# Substitutions in a minibinder against the tail tube GTA-gp10-like protein

Target, the tail tube GTA-gp10-like protein: MAIEEKPFPLDVNEARGEVALWVDDVPLVLAAEMGRLSAVSTRLQCKSLNDLFLRLSDVEAAATVAGIELLTVKGKPLEAITKLKLKHFGDCRVAFLAVLAHHFDGEDPGNVEAADKAA

Starting binder: DDEIEYILAEGLREAKRRFIRLVRNLARARLRGRPSPEEIRRRIAEARELWERIMYLEFLLRAYRNR

Folding the sequences together gives this model.
């Protein structure tokens, strides 16, 4: 049970690919909506999906700021950016990867076969 | 007949599932203040290796289908 779990103060819909993130004391919810991923890719001038992955998985200030600003669907991303320090980049990278992985592996349909074949 | 394609496709699906589990589990653990920064770096390196494998398997599968 959630003995050591600190309650996250925002609603997170994991089934739709939302990922929780703390930057310092600022809670954020990120999501990999296609429009938002496109905005990040455009902002960073990415040439491919692989390029976007590399930029978001690396320790890089411009990509980290873009990811926080453009992928946040709940919370205060600009406040998080003002508090962002190098020690936070690890958590940001992890959250960005979780968002990307959920979107790219077709998590949206869920287990249609399992739901369709209950017997 | 399609044995090579099946092996490549199954390998790709497994690599994707491993990648997703790795990064999701890591993200959940970080909300609870775990694991250490050193372990995070190691897990991210593993995720990038899985990503490279996924990209390579997608390339091989596409090439095989277009032979």
């Amino acid at each position: 049970m959630a003995i050591e779990e600190k309650p996250f103060p925002l609603d997170v819909n994991e089934a739709r690919g939302e990922v929780a993130l703390w930057v310092d004391d600022v809670p954020l919810v990120l999501a990999a909506e296609m429009g938002r991923l496109s905005a990040v890719s455009t902002r960073l001038q990415c040439k491919s999906l692989n390029d976007l992955f590399l930029r978001l998985s690396d320790v890089e200030a411009a990509a980290t700021v873009a990811g926080i600003e453009l992928l946040t669907v709940k919370g205060k991303p600009l406040e998080a950016i003002t508090k962002l320090k190098l020690k936070h980049f690890g958590d940001c990278r992890v959250a960005f990867l979780a968002v990307l992985a959920h979107h790219f592996d077709g998590e949206d349909p869920g287990n249609v076969e399992a739901a369709d074949k209950a017997a | 007949d399609d044995e090579i394609e099946y092996i490549l496709a199954e390998g790709l699906r497994e690599a994707k599932r491993r990648f997703i589990r790795l990064v999701r589990n890591l993200a959940r653990a970080r909300l609870r203040g775990r694991p250490s920064p050193e372990e995070i770096r190691r897990r991210i390196a593993e995720a990038r290796e899985l990503w490279e494998r996924i990209m390579y398997l997608e390339f091989l599968l596409r090439a095989y289908r277009n032979r």

All structures and binding changes described here are computational predictions, not experimental observations.

## Around the target's Gly90 to Val94

The first trial changes Arg30 to Val on the binder's first helix, where the arginine forms a salt bridge with target Asp91. Predicted affinity is higher, and this design becomes the template for further substitutions. Val30 packs against target Asp91 and Val94, while binder Ile40 and Ile44 gain contacts with target Gly90 and Leu97, respectively. Removing the long, charged side chain may let the helices settle together more closely, outweighing the lost salt bridge.

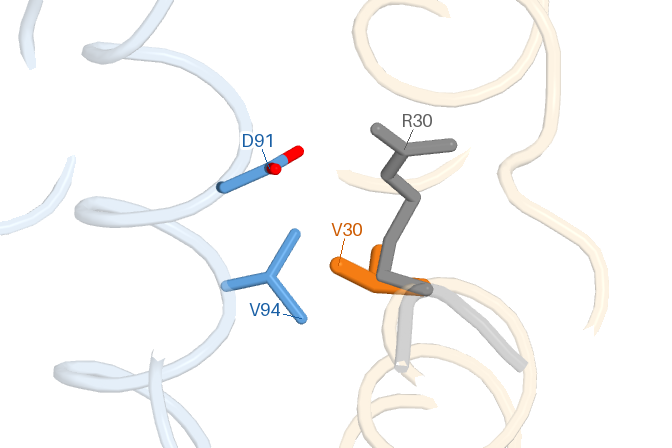
Arg30 to Val beside target Asp91 and Val94, with the old side chain gray, the new one orange and target residues blue. These views use one predicted model apiece and draw its polar contacts as dashes; the description keeps to bonds found in a majority of the models.

The next trial pairs Leu26 to Met with Ile40 to Ser. Leu26, on the binder's first helix, rests on target Val94, and Ile40, on its second, covers target Gly90. The pair scores far below the template. Met26 still reaches Val94, but Ser40 finds no lasting partner, and binder Ile44 loses target Leu97. Serine is probably too small and polar to cover the surface left open by a glycine, though either substitution could be responsible.

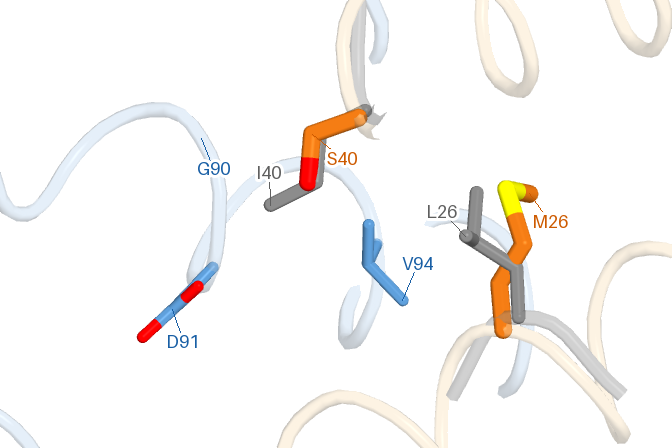
Leu26 to Met and Ile40 to Ser, with target Gly90, Asp91 and Val94.

## The target's Leu97 to Phe104 surface

Binder Val23 sits on the first helix against target Leu97 and Ala98. With Val23 to Lys, predicted affinity is much lower. The binder adopts a different pose, in which the lysine hydrogen-bonds to target Asn50, lies against Phe53 and Phe104, and pairs with Glu107. The original nonpolar site likely cannot hold a long, charged side chain, and the new contacts do not compensate.

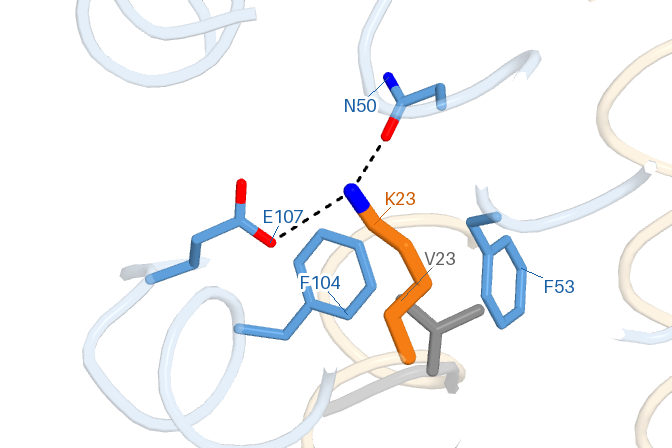
Val23 to Lys, with the old binder laid onto the new pose and target Asn50, Phe53, Phe104 and Glu107 drawn.

On the binder's second helix, Ile54 leans on target Phe104. Changing Ile54 to Thr gives a design that scores far below the template. Threonine still touches Phe104, so the contacts alone don't explain the drop. Plausibly, a smaller side chain with a hydroxyl is a poorer partner for the aromatic ring.

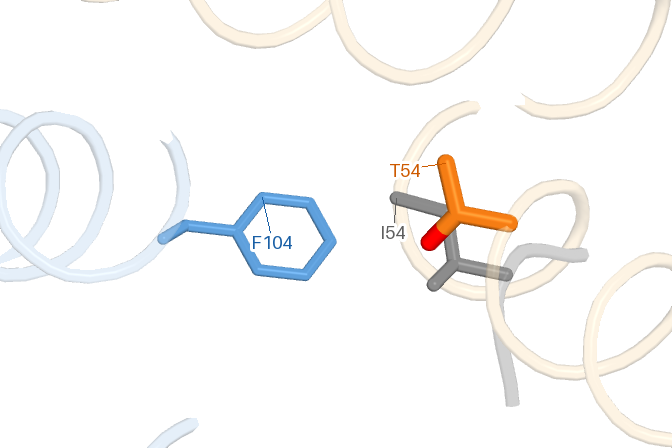
Ile54 to Thr next to target Phe104.

## Back at Gly90 and Asp91

Val30 to Ala shortens the binder side chain that lies against target Asp91 and Val94. Predicted affinity is essentially unchanged, and the template keeps valine. Ala30 only grazes Asp91, while binder Leu31 picks up target Leu21. This suggests that the earlier gain owes more to removing arginine than to valine's own packing.

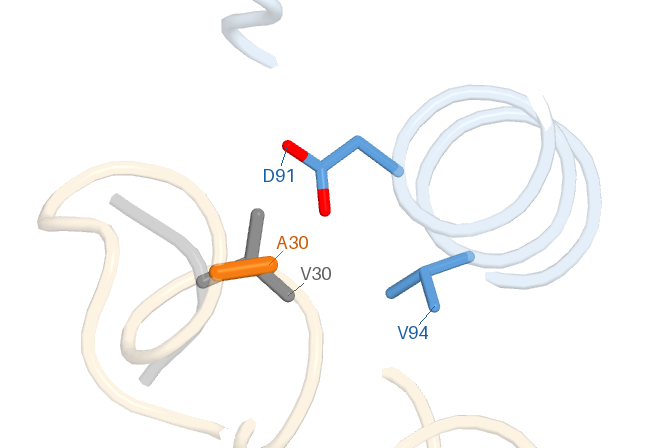
Val30 to Ala beside target Asp91 and Val94.

Next, the binder's cover over target Gly90 is changed by itself, Ile40 to Asn. The result scores below the template. Asparagine still contacts Gly90, but its amide presumably suits this patch less well than a hydrocarbon. That fits the serine trial, although it does not prove serine caused that larger loss.

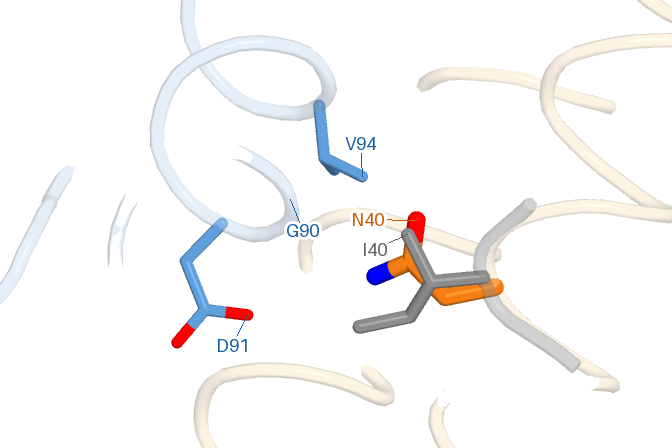
Ile40 to Asn, with target Gly90, Asp91 and Val94.

## Along Ala98, Ala101 and Asp105

Val23 to Ile adds one carbon to the binder residue facing target Leu97 and Ala98. Predicted affinity is much lower. Isoleucine keeps both contacts and adds target Ala101, but binder Lys16 and Ile20 both lose target Phe104. The extra bulk seems to prop the helices apart, so this site appears limited by space as well as polarity.

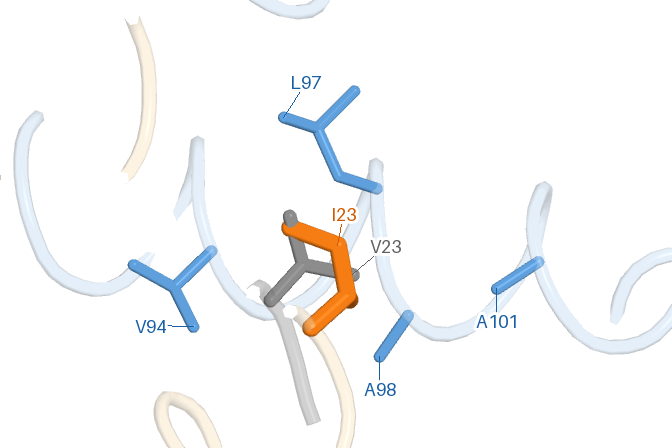
Val23 to Ile among target Val94, Leu97, Ala98 and Ala101.

One helical turn away, binder Ile20 touches target Ala101, Phe104 and Asp105. The trial of Ile20 to Phe scores below the template. The ring keeps Ala101 and reaches target His102, but leaves Phe104 and Asp105, and the salt bridge from binder Arg24 to Asp105 disappears. A broad, rigid ring may be unable to sit here without disturbing its neighbors.

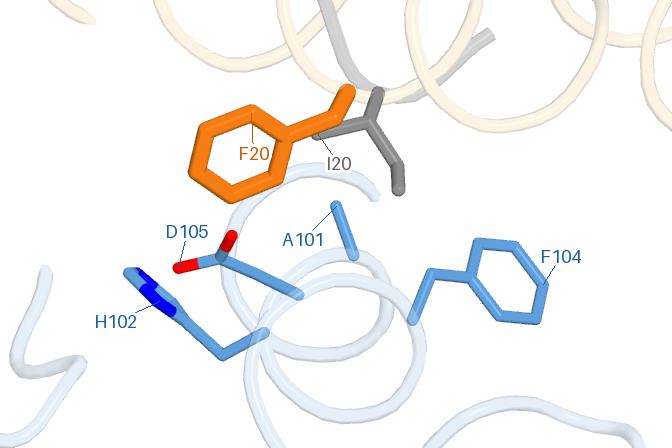
Ile20 to Phe, with target Ala101, His102, Phe104 and Asp105.

## Beside Phe53 and Ser57

Arg48, on the binder's second helix, lies against target Phe53 and Ser57 and hydrogen-bonds to the serine. Arg48 to Lys leaves predicted affinity about where it was, so arginine stays. Lysine keeps the packing and trades the hydrogen bond for a salt bridge with target Asp58, but it also approaches the like charge of target Arg93. These effects may roughly cancel.

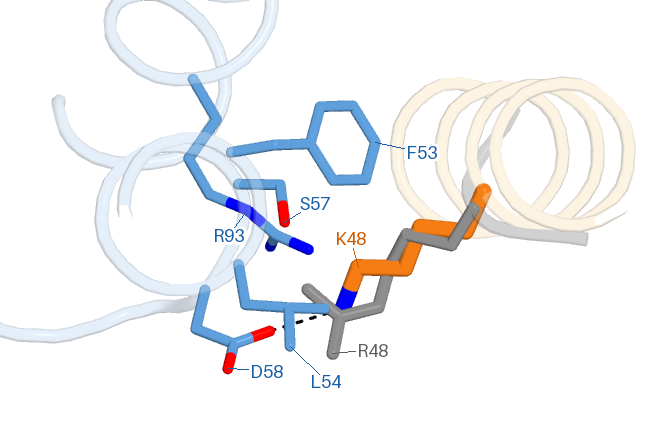
Arg48 to Lys, with target Phe53, Leu54, Ser57, Asp58 and Arg93.

## Across the binder's first helix

This trial combines Ile20 to Val, at the contact with target Ala101, Phe104 and Asp105, and Val30 to Ile, at the contact with target Asp91 and Val94. The design scores level with the template, and neither substitution is kept. Val20 holds Ala101 and Phe104 but not Asp105, against which binder Arg24 now packs. Ile30 has the same partners as valine, and binder Ile44 loses target Leu97. Both positions seem to tolerate a modest change in size, unless opposing effects hide each other.

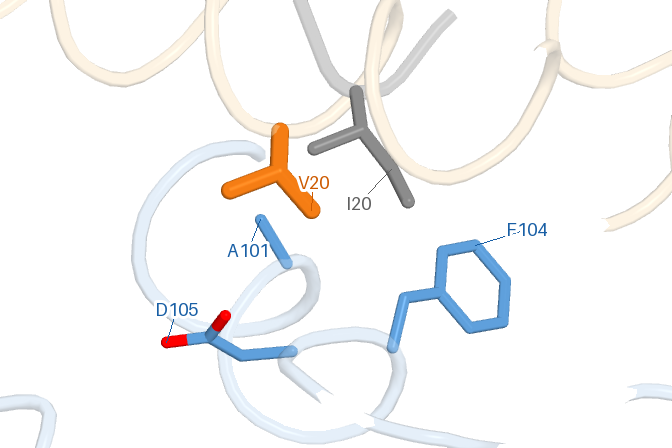
Ile20 to Val beside target Ala101, Phe104 and Asp105.

Leu26 to Met returns, now with Leu31 to Tyr. Binder Leu26 contacts target Val94, while Leu31 reaches Phe8 in a target loop and Ala20 in a strand. Predicted affinity is far lower. Both new side chains keep those partners, so the contacts offer no clear cause. Methionine's flexibility or tyrosine's bulk could be costly. Met26 has now appeared in two large losses, which makes it suspect, but it is never tested alone.

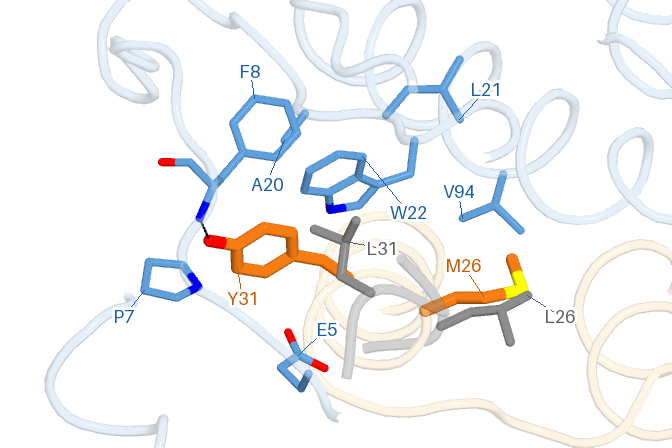
Leu31 to Tyr and Leu26 to Met, with target Glu5, Pro7, Phe8, Ala20, Leu21, Trp22 and Val94.

Binder Arg24 forms a salt bridge with target Asp105. With Arg24 to Val, the design scores below the template. Valine only brushes target His102, so the charge pair is lost with little to replace it. The exchange that helps at position 30 hurts here, probably because valine is too far from the target to pack well.

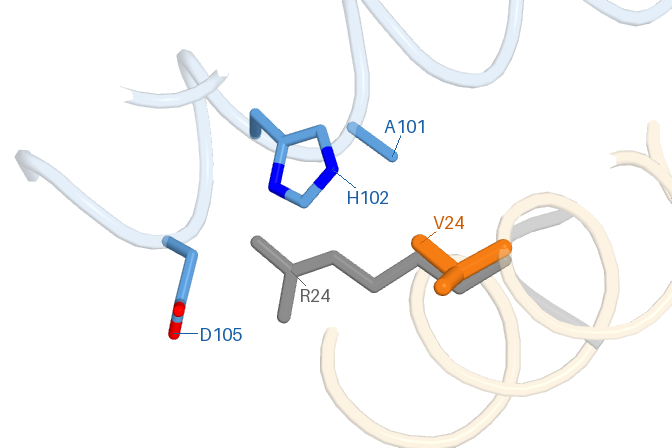
Arg24 to Val near target Ala101, His102 and Asp105.

## Phe53, Phe104 and the neighboring charges

Phe19 to Leu and Ile54 to Leu are made together. Binder Phe19 nestles among target Phe53, Ala101 and Phe104, and Ile54 meets Phe104 from the second helix. Predicted affinity is much lower. Leu19 hardly reaches Phe53, and Leu54 makes no consistent target contact. Binder Ile44 also loses target Leu97, and Arg48 loses Phe53. Both leucines are hydrophobic, so the likely issue is size and shape, though the blame cannot be divided between them.

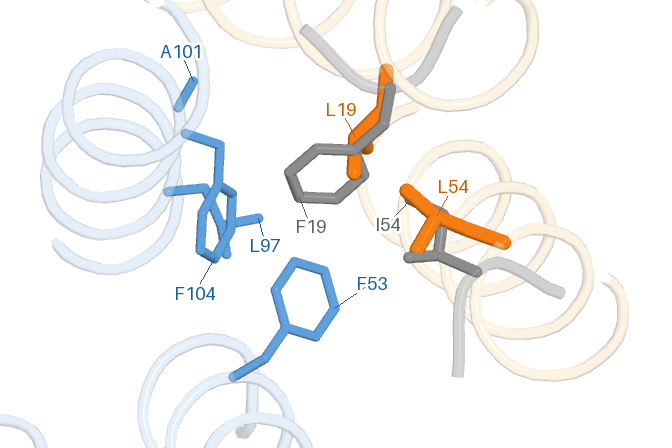
Phe19 to Leu and Ile54 to Leu, with target Phe53, Leu97, Ala101 and Phe104.

Another trial joins Ile20 to Lys with Arg41 to Glu. Binder Ile20 rests on target Ala101, Phe104 and Asp105, whereas Arg41, on the second helix, has no regular target partner. The pair scores above the template, and both substitutions are carried forward. Lys20 still packs on Ala101 and Phe104, and adds a salt bridge with Asp105 and a hydrogen bond to the Phe104 backbone. Glu41 pairs with target Arg93.

Lysine's slender carbon chain can plausibly stand in for isoleucine while its tip reaches the acid, and glutamate turns a possible repulsion into an attraction. The trial cannot tell us how much each contributes.

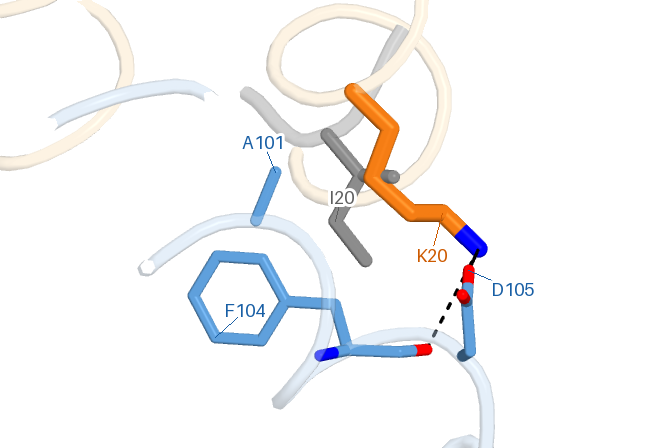
Ile20 to Lys against target Ala101, Phe104 and Asp105.

## Around Leu97

Phe19 to Tyr adds a hydroxyl to the binder ring that sits among target Phe53, Ala101 and Phe104. Predicted affinity is higher, and this becomes the template. Tyrosine retains those contacts, packs against target Leu97 and hydrogen-bonds to its backbone. Farther along, binder Leu31 gains target Leu21 and Trp22. The likely advantage is that the ring still fills its site while the hydroxyl finds a well-placed polar partner.

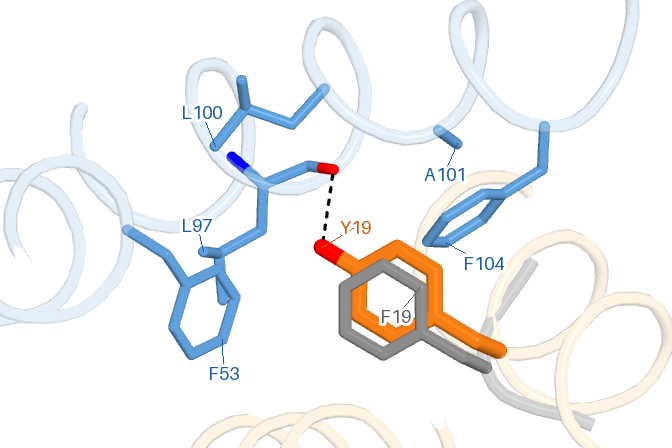
Phe19 to Tyr among target Phe53, Leu97, Leu100, Ala101 and Phe104.

Ala47, on the binder's second helix, makes only slight contact with target Phe53 and Leu97. Ala47 to Ile scores below the template. The larger side chain engages those residues no better, and binder Leu31 loses target Leu21. The contacts explain little, but the added bulk may crowd the binder's own packing.

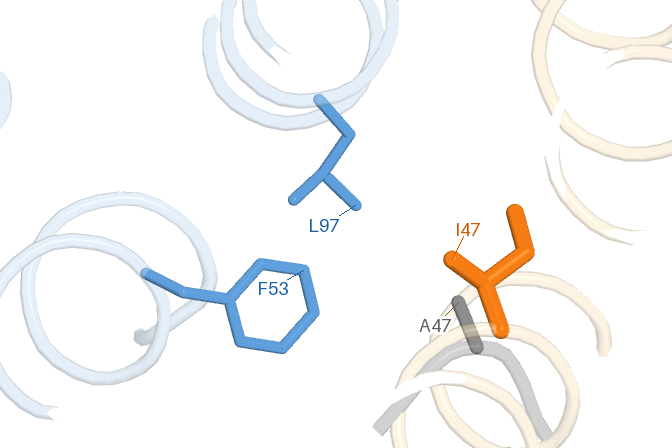
Ala47 to Ile near target Phe53 and Leu97.

Val23 to Ala trims the binder's contact with target Leu97 and Ala98. Predicted affinity is about the same, and valine is retained. Alanine touches Leu97 alone, and binder Leu31 slips off target Leu21 and Trp22. Taken with the lysine and isoleucine trials, this suggests that position 23 copes with spare room far better than with extra bulk.

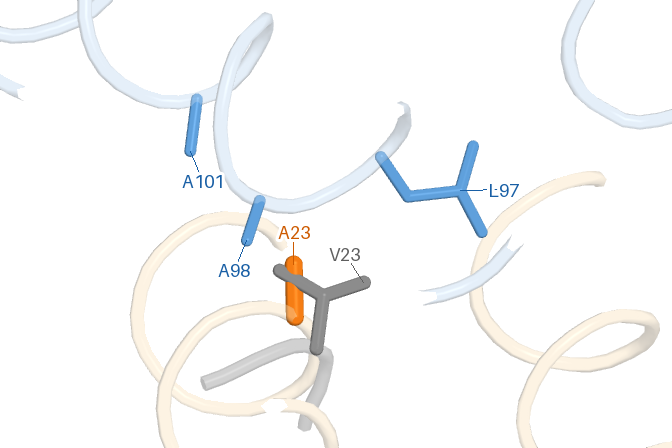
Val23 to Ala beside target Leu97, Ala98 and Ala101.

## What the target wants from a binder

The best design carries Phe19 to Tyr, Ile20 to Lys, Arg30 to Val and Arg41 to Glu. It scores far above the starting binder, and its interface is predicted with confidence.

Final binder: DDEIEYILAEGLREAKRRYKRLVRNLARAVLRGRPSPEEIERRIAEARELWERIMYLEFLLRAYRNR

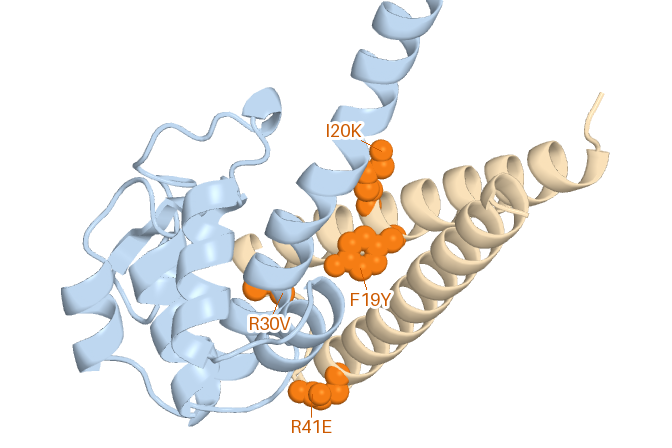
The final complex, with the target pale blue, the binder pale orange and side chains that differ from the start as orange spheres.

The predictions favor a closely fitted hydrophobic center over target Phe53, Leu97, Ala101 and Phe104. Binder position 19 does best with tyrosine, which offers both a ring and a hydrogen bond to the target backbone. Position 54 favors isoleucine, while positions 23 and 47 should stay small, with valine or alanine at 23 and alanine at 47. Binder Ile44 and Trp51 also contact this center, but are never varied.

Toward target Gly90 and Val94, the predictions favor nonpolar cover from binder Ile40 and a compact nonpolar residue at position 30. Leucine is the safer choice at binder positions 26 and 31, though the evidence comes only from paired substitutions.

Around the edges, the favored design matches the target's charges, with binder Lys20 and Arg24 at target Asp105 and binder Glu41 at target Arg93. Arginine and lysine serve about equally at binder position 48. A salt bridge is no guarantee, since the design scores higher without the one from Arg30.

The changes to avoid, on these predictions, are bulk or charge at binder position 23, bulk at 47, phenylalanine at 20, polar replacements at 40 or 54, and loss of the arginine at 24.